# Reading a Minibinder's Interface with a DUF1877 Protein

The binder covers a mixed surface of helices, strands and loops on its target, a bacterial DUF1877 domain-containing protein. Acidic side chains lie beside a patch of proline, alanine and leucine, and the site extends to both ends of the target chain. All structures and binding effects described here come from computation, not measurement.

Target sequence: MITDVFSAEPGQLPGYREAGFPDPTGFGFPTIRARGLDPAALAILDALLSQAAPAEALESAATSPTDAPDLYRAPVITMVSARTVQLLPAVDQNQLTVLADDWAEYDELGGKSPIALRAFLDQAQELFRSAAANDRIVCVWNCL

Starting minibinder, 67 residues: MSPFEKLFRHVYLLVSQLSAASGKEIPKDVVRREFERLLENGYGEVLESFDTEKKLRIAVEIVRKYL

This is the structural model for those sequences.
């Protein structure tokens, strides 16, 4: 399953929806291409960053873009929580390795390599830092 | 933990994330009944595979029904 994590200004989302939610890279959004990072995987990441139980993360991690995810269309579009976007850039490199190792231990990650998760986190720090600095939201595009 | 309960934990987490994004909450017992129905109607192999894409498809179908 292809997963793209991208940033957009909230005002860009109506045009993106009208275009049919194409691959974000081709639409000109800053994008990270990953694999199999579904909403549950990102909820666990948020819990680890905020030192919360995964159940509490479920309640706090699901912030929608202004125009809400369109669950009646393929692909599935969801939002990365603002807390995750704000916290991840502050993690130092040594702690980022620990985070990737801890994240990989969750069954919900489907046996993803800690090396692959660390590579994603390196790219995500920069994307999230830029998004926070430019009042952009971060969304997840999952092609089913 | 049985494969059923383990898989249901994964699916319930996904349903909770997707439904919260839509401002809705689906009771856990409703999610379980829909999950059982989907396992009987073409998704039964996921009990062995735990395929990430198929777990998300199950969760999306449940949420779509209750939105």
């Amino acid at each position: 399953m292809i997963t793209d994590v991208f940033s957009a200004e909230p005002g860009q989302l109506p045009g993106y929806r009208e275009a049919g939610f194409p691959d974000p890279t081709g639409f000109g959004f800053p994008t990270i291409r990953a694999r199999g990072l579904d909403p549950a995987a990102l909820a666990i990441l948020d819990a680890l960053l905020s030192q919360a139980a995964p159940a509490e993360a479920l309640e706090s991690a699901a912030t929608s873009p202004t125009d809400a995810p369109d669950l009646y269309r393929a692909p599935v579009i969801t939002m990365v929580s603002a807390r995750t976007v704000q916290l991840l850039p502050a993690v130092d490199q040594n702690q980022l390795t620990v985070l990737a190792d801890d994240w990989a231990e969750y069954d919900e990650l489907g046996g993803k390599s800690p090396i692959a998760l660390r590579a994603f986190l390196d790219q995500a720090q920069e994307l999230f830092r830029s998004a926070a600095a430019n009042d952009r939201i971060v969304c997840v595009w999952n092609c089913l | 933990m049985s494969p059923f309960e383990k898989l249901f934990r994964h699916v319930y987490l996904l349903v909770s994330q997707l439904s919260a994004a839509s401002g809705k909450e689906i009771p856990k017992d409703v999610v379980r009944r829909e999950f059982e129905r989907l396992l009987e109607n073409g998704y039964g192999e996921v009990l062995e595979s735990f395929d990430t894409e198929k777990k998300l498809r199950i969760a999306v179908e449940i949420v779509r029904k209750y939105l």

At the start, binder helix 1 runs past target D107 and E108 and over P39 and A40. Binder helix 4 meets target M1, L71, Y72, N142 and L144. Each variant makes one edit to the parent, the best design so far, and is compared with it.

## A21→V

Problem: What happens when this alanine in binder helix 1 grows to valine?

Solution: A21→V weakens predicted binding. Alanine rests against target P69, where a branched side chain may not fit. The variant cannot be placed reliably on the target, so crowding is only an inference.

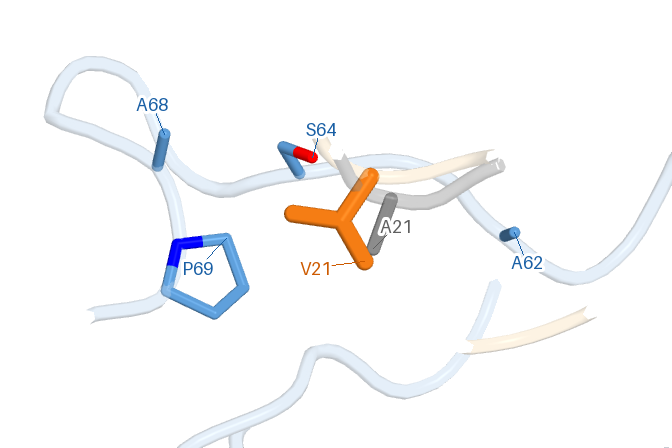
A21→V near target A62, S64, A68 and P69, with the old side chain gray, the new one orange and target residues blue. The close-ups each come from a single predicted structure, whose polar contacts are dashed; the description keeps to bonds found in a majority of the models.

## E53→V

Problem: How does valine compare with glutamate at this position in binder helix 4?

Solution: With E53→V, computed binding goes down sharply. Glutamate lies against target M1 and L144, while the variant has no dependable binding geometry. Valine's shorter reach, lack of polarity or lower helix propensity could each contribute.

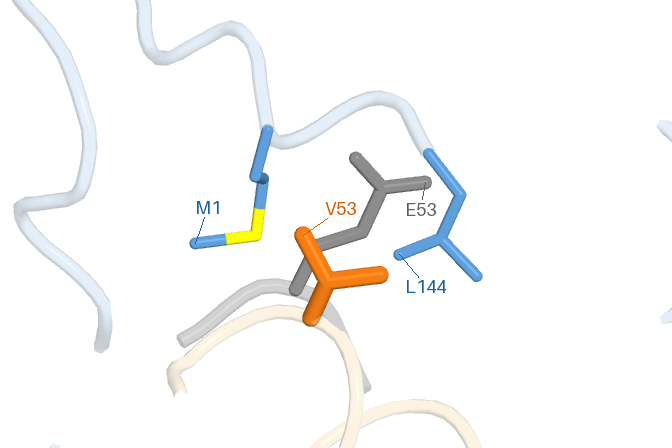
E53→V beside target M1 and L144.

## Q17→I

Problem: Binder Q17, in helix 1, hydrogen-bonds to the backbone of target L58. What does isoleucine do here?

Solution: Q17→I improves predicted binding, and the variant becomes the parent. Isoleucine keeps the contact with target P39 and trades the hydrogen bond for packing against L58, suggesting that this patch prefers a nonpolar partner. Elsewhere, binder H10 gains a hydrogen bond to target D38, and binder V60 meets target L71.

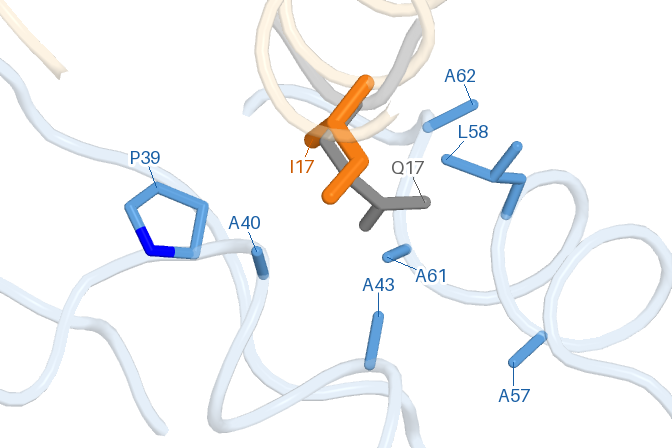
Q17→I among target P39, A40, L58 and A61.

## I17→M

Problem: What if the same position takes flexible methionine?

Solution: I17→M leaves predicted binding essentially unchanged, so isoleucine stays. Methionine keeps target P39 and exchanges L58 for A40 and A43. Binder H10 loses its bond to target D38, while binder L13 shifts onto target A61 and A62. Such gains and losses may cancel.

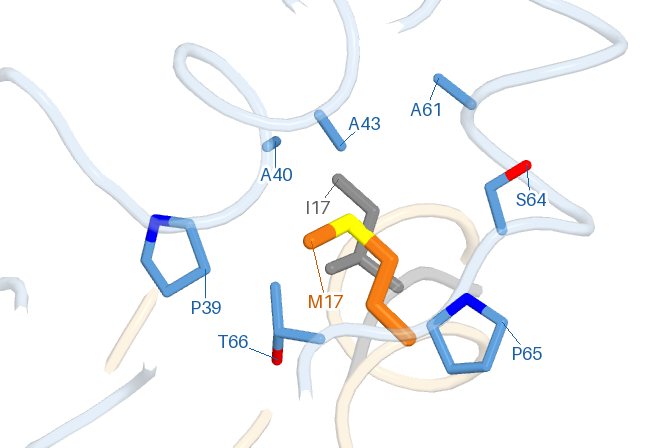
I17→M with target P39, A40, A43 and A61.

## L14→K

Problem: Binder L14, in helix 1, touches the acidic target residue D38. How does lysine fare?

Solution: L14→K is strongly disfavored by the calculation. Leucine also covers target P39 and A40, and no convincing complex emerges with lysine. Burying a charge against those nonpolar residues probably costs more than the nearby acid repays.

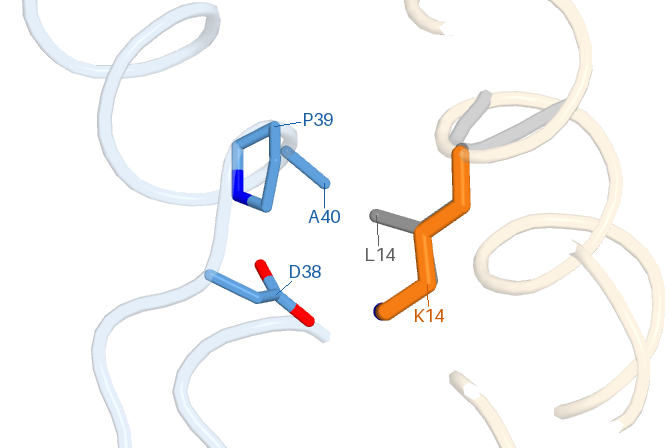
L14→K next to target D38, P39 and A40.

## L18→D

Problem: Binder L18, in helix 1, only grazes the target in this parent. What follows from an aspartate there?

Solution: L18→D makes predicted binding much weaker. Leucine sits near target P69, V76 and T78, and the variant's placement is uncertain. Such light contacts hardly explain the drop, though a carboxylate may be poorly solvated here or destabilize the helix.

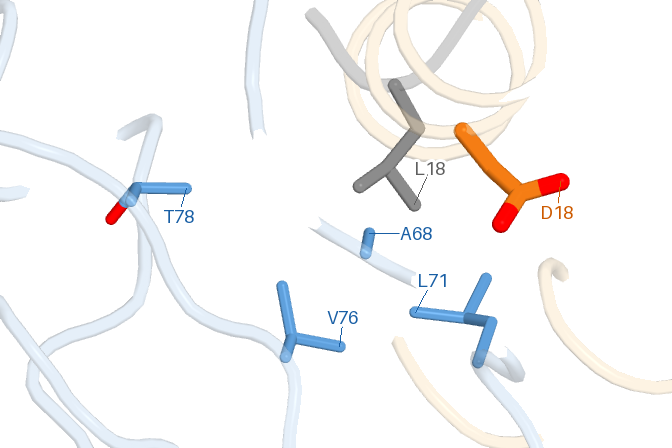
L18→D near target A68, L71, V76 and T78.

## R9→P

Problem: What is the effect of exchanging this arginine in binder helix 1 for proline?

Solution: R9→P greatly reduces predicted binding. Arginine forms salt bridges with target D107 and E108, whereas proline makes no lasting contact. Proline also lacks a backbone NH and may distort the helix, which would fit binder H10 losing its hydrogen bond to target D38.

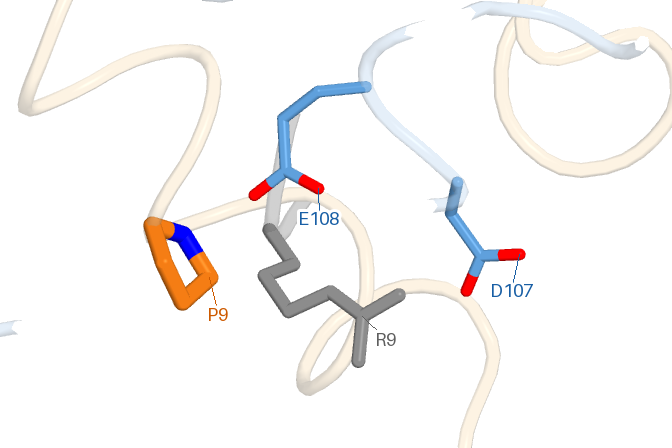
R9→P with target D107 and E108.

## L56→Q

Problem: Binder L56, in helix 4, nestles against target V76, N142 and L144. How does glutamine compare?

Solution: Computed binding goes down steeply with L56→Q. Glutamine gives up those contacts and hydrogen-bonds to target D38 and the backbone of M1. Binder E53 and R57 also lose packing. The new bonds apparently cannot replace the nonpolar fit.

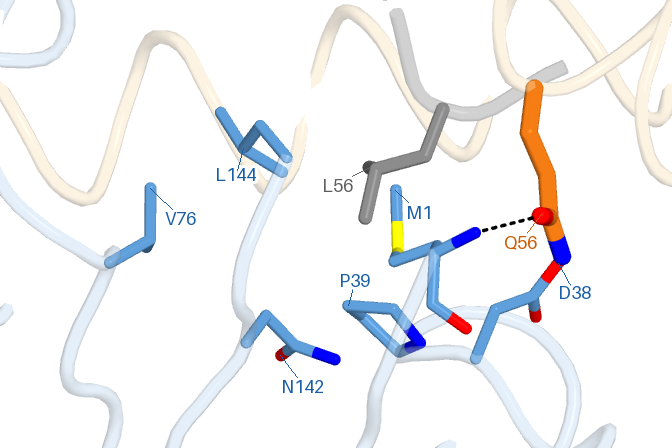
L56→Q among target M1, D38, V76, N142 and L144.

## L56→I

Problem: What about leucine's isomer at the same position?

Solution: Predicted binding is weaker with L56→I. Isoleucine retains target N142 and L144 but trades V76 for M1 and D38, and binder E53 loses target M1. Shape seems to matter along with hydrophobicity, since isoleucine branches closer to the backbone.

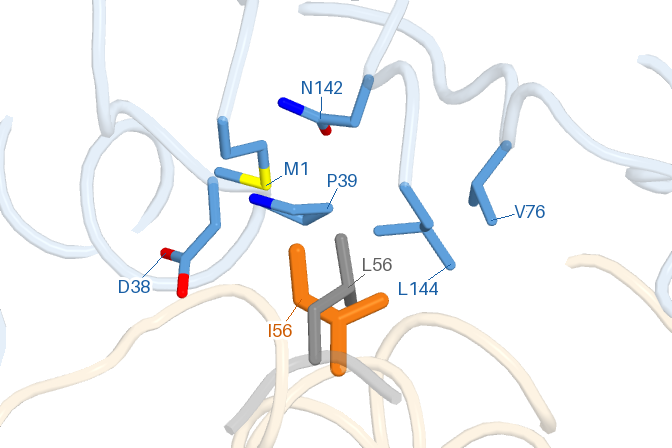
L56→I with target M1, D38, V76, N142 and L144.

## L56→R

Problem: How does the site respond to long, positively charged arginine?

Solution: L56→R is heavily disfavored by the calculation. The variant has no trustworthy docked arrangement. Arginine is probably too large and polar for the space leucine fills beside target V76, N142 and L144.

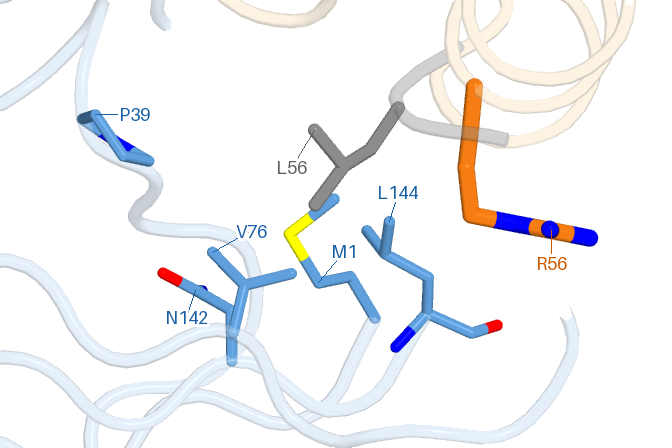
L56→R near target M1, V76, N142 and L144.

## F50→R

Problem: Binder F50 lies in a loop and makes no lasting target contact. What does arginine change?

Solution: F50→R strengthens predicted binding and joins Q17→I in the parent. Arginine brushes target G110 and G111, while target L58 exchanges binder S16 and I17 for binder R9. A positive charge may suit this acidic neighborhood, but the faint new contact does not establish the cause.

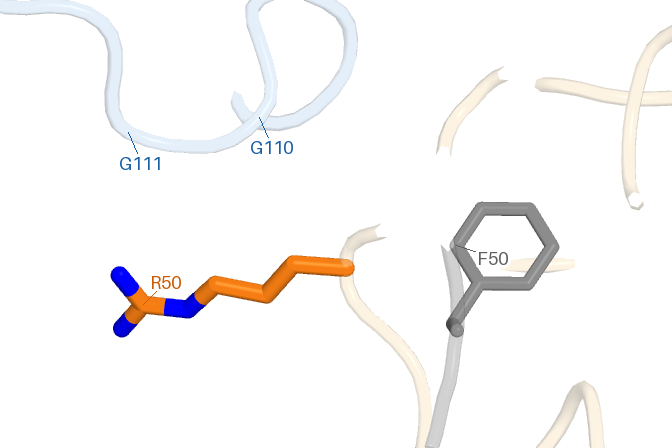
F50→R beside target G110 and G111.

## I17→F

Problem: Binder I17 now rests on target P39 and A40. What happens with an aromatic ring in its place?

Solution: I17→F makes predicted binding far weaker. Phenylalanine reaches target P39, L58, A61 and T78, so wider contact need not mean a better fit. Since methionine is tolerated, the ring's rigid bulk is a plausible cause.

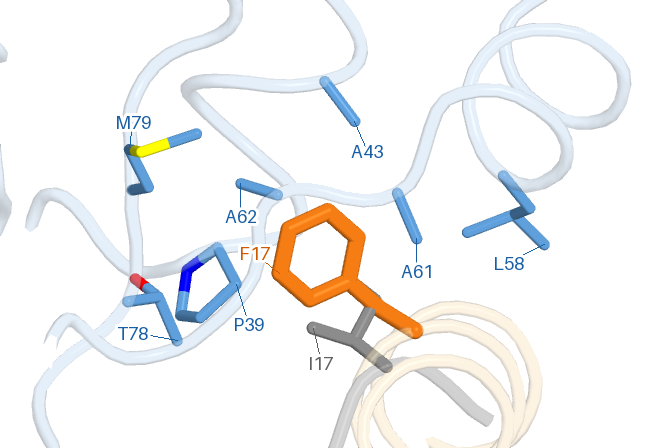
I17→F among target P39, L58, A61 and T78.

## R57→W

Problem: How does tryptophan fare in place of this arginine in binder helix 4?

Solution: R57→W reduces predicted binding. Arginine lies along target L144 and hydrogen-bonds to its backbone, whereas tryptophan only skims that residue. The stiff ring may follow the target's chain end less well than a flexible side chain.

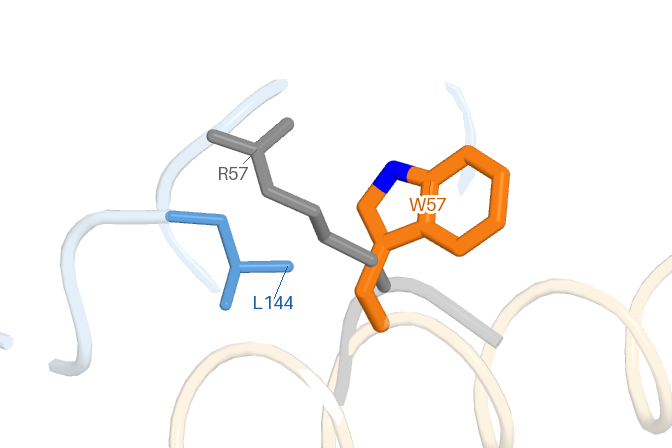
R57→W next to target L144.

## E53→I

Problem: Binder E53 has nonpolar neighbors on the target. What does isoleucine do there?

Solution: Computed binding goes down with E53→I. Both side chains touch target M1 and L144, so the contacts do not explain the difference. Like valine, isoleucine is nonpolar and β-branched, and either property may be unwelcome here.

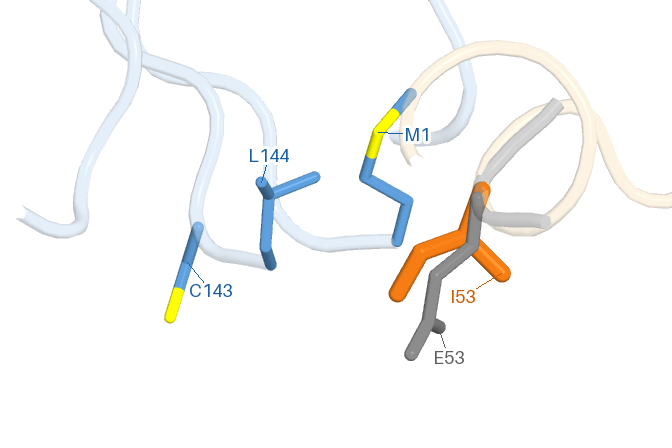
E53→I with target M1, C143 and L144.

## L13→Y

Problem: What follows when this leucine in binder helix 1 becomes tyrosine?

Solution: Predicted binding is about the same with L13→Y, and the parent keeps leucine. Contacts move from target A40, I44, A61 and A62 to P54, L58 and E108. The ring appears to find an alternative resting place of similar value.

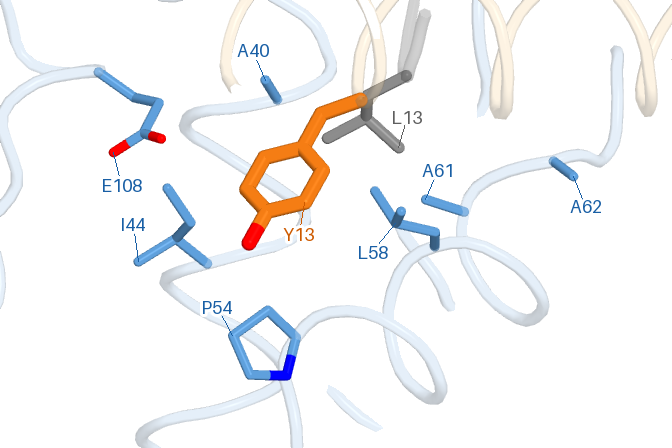
L13→Y among target A40, I44, P54, L58 and E108.

## E53→Q

Problem: What if binder position 53 keeps glutamate's shape but carries a neutral amide?

Solution: E53→Q leaves predicted binding roughly unchanged and is not carried forward. Glutamine still touches target M1 and L144 and adds a hydrogen bond to the L144 backbone. Together with valine and isoleucine, this suggests that a long polar side chain matters more than its charge.

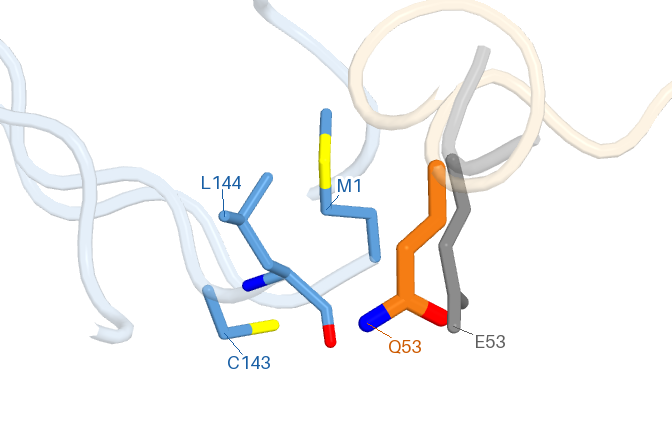
E53→Q beside target M1, C143 and L144.

## H10→Y

Problem: How does one aromatic ring compare with another at this position in binder helix 1?

Solution: With H10→Y, predicted binding is greatly reduced. Histidine hydrogen-bonds to target D38 and leans on E108, while the variant finds no well-defined placement. Tyrosine is probably too long to reproduce that geometry.

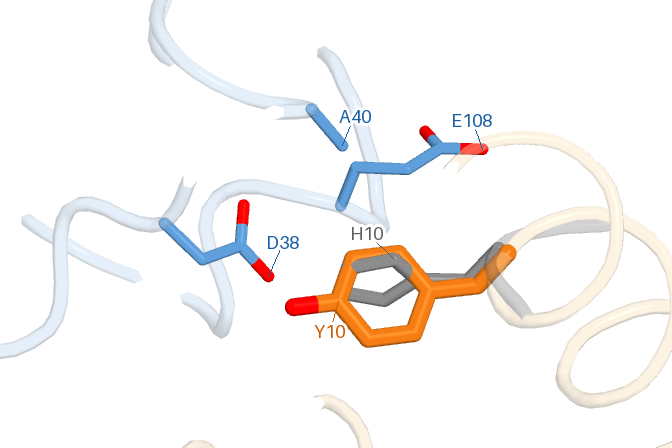
H10→Y near target D38, A40 and E108.

## R57→E

Problem: What does reversing the charge at binder position 57 do?

Solution: Computed binding holds about level with R57→E, so arginine remains. Glutamate loses the backbone hydrogen bond but stays packed against target L144. Tryptophan gives up the bond and most of the packing, which suggests that packing is the more useful of the two.

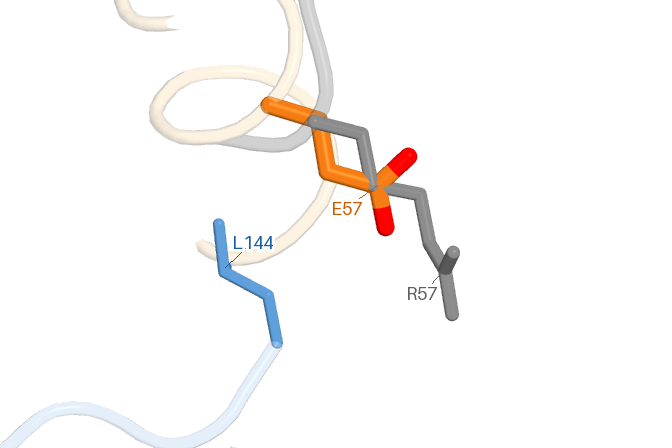
R57→E with target L144.

## L7→A

Problem: Binder L7, in helix 1, has no persistent target contact. What happens when it shrinks to alanine?

Solution: Computed binding goes up with L7→A, and the edit is kept. Alanine does not engage the target either, so contacts offer no explanation. An indirect effect on how the binder's helices settle is possible.

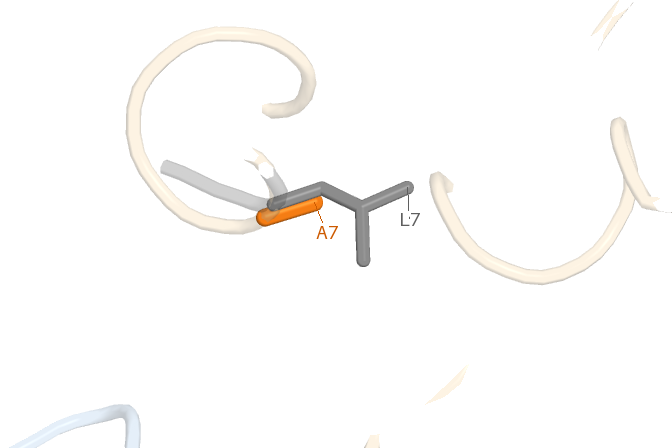
L7→A, with no target residue close enough to be drawn.

## The design with L7→A, Q17→I and F50→R

The best design overall carries these three edits. Its predicted binding is far stronger than that of the start, and its interface is modelled with confidence.

Final sequence: MSPFEKAFRHVYLLVSILSAASGKEIPKDVVRREFERLLENGYGEVLESRDTEKKLRIAVEIVRKYL

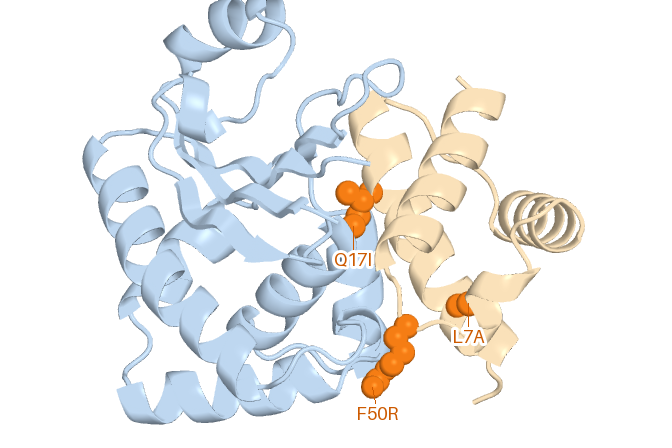
The whole final complex, with the target pale blue, the binder pale orange and the side chains changed by L7→A, Q17→I and F50→R as orange spheres.

## What this target wants from a binder

On binder helix 1, the predictions favor basic K6 and R9 facing the target's acidic D107 and E108, with histidine at position 10 to bond with target D38. Binder positions 13, 14 and 17 cover the nonpolar patch around target P39 and A40. Leucine suits 14, leucine or tyrosine suits 13, and isoleucine or methionine suits 17.

On binder helix 4, they favor leucine at 56 against target M1, N142 and L144, flanked by long, flexible polar residues: glutamate or glutamine at 53, and arginine or glutamate at 57. Binder V60, V63, R64 and the terminal L67 gather around target L71, although no variant tests them. Outside the main contacts, arginine at 50 and alanine at 7 are preferred for uncertain reasons.

The predictions disfavor lysine at binder position 14, aspartate at 18, and polar side chains at 56. They also argue against proline at 9, large aromatics at 10, 17 and 57, and β-branched residues at 21, 53 and 56.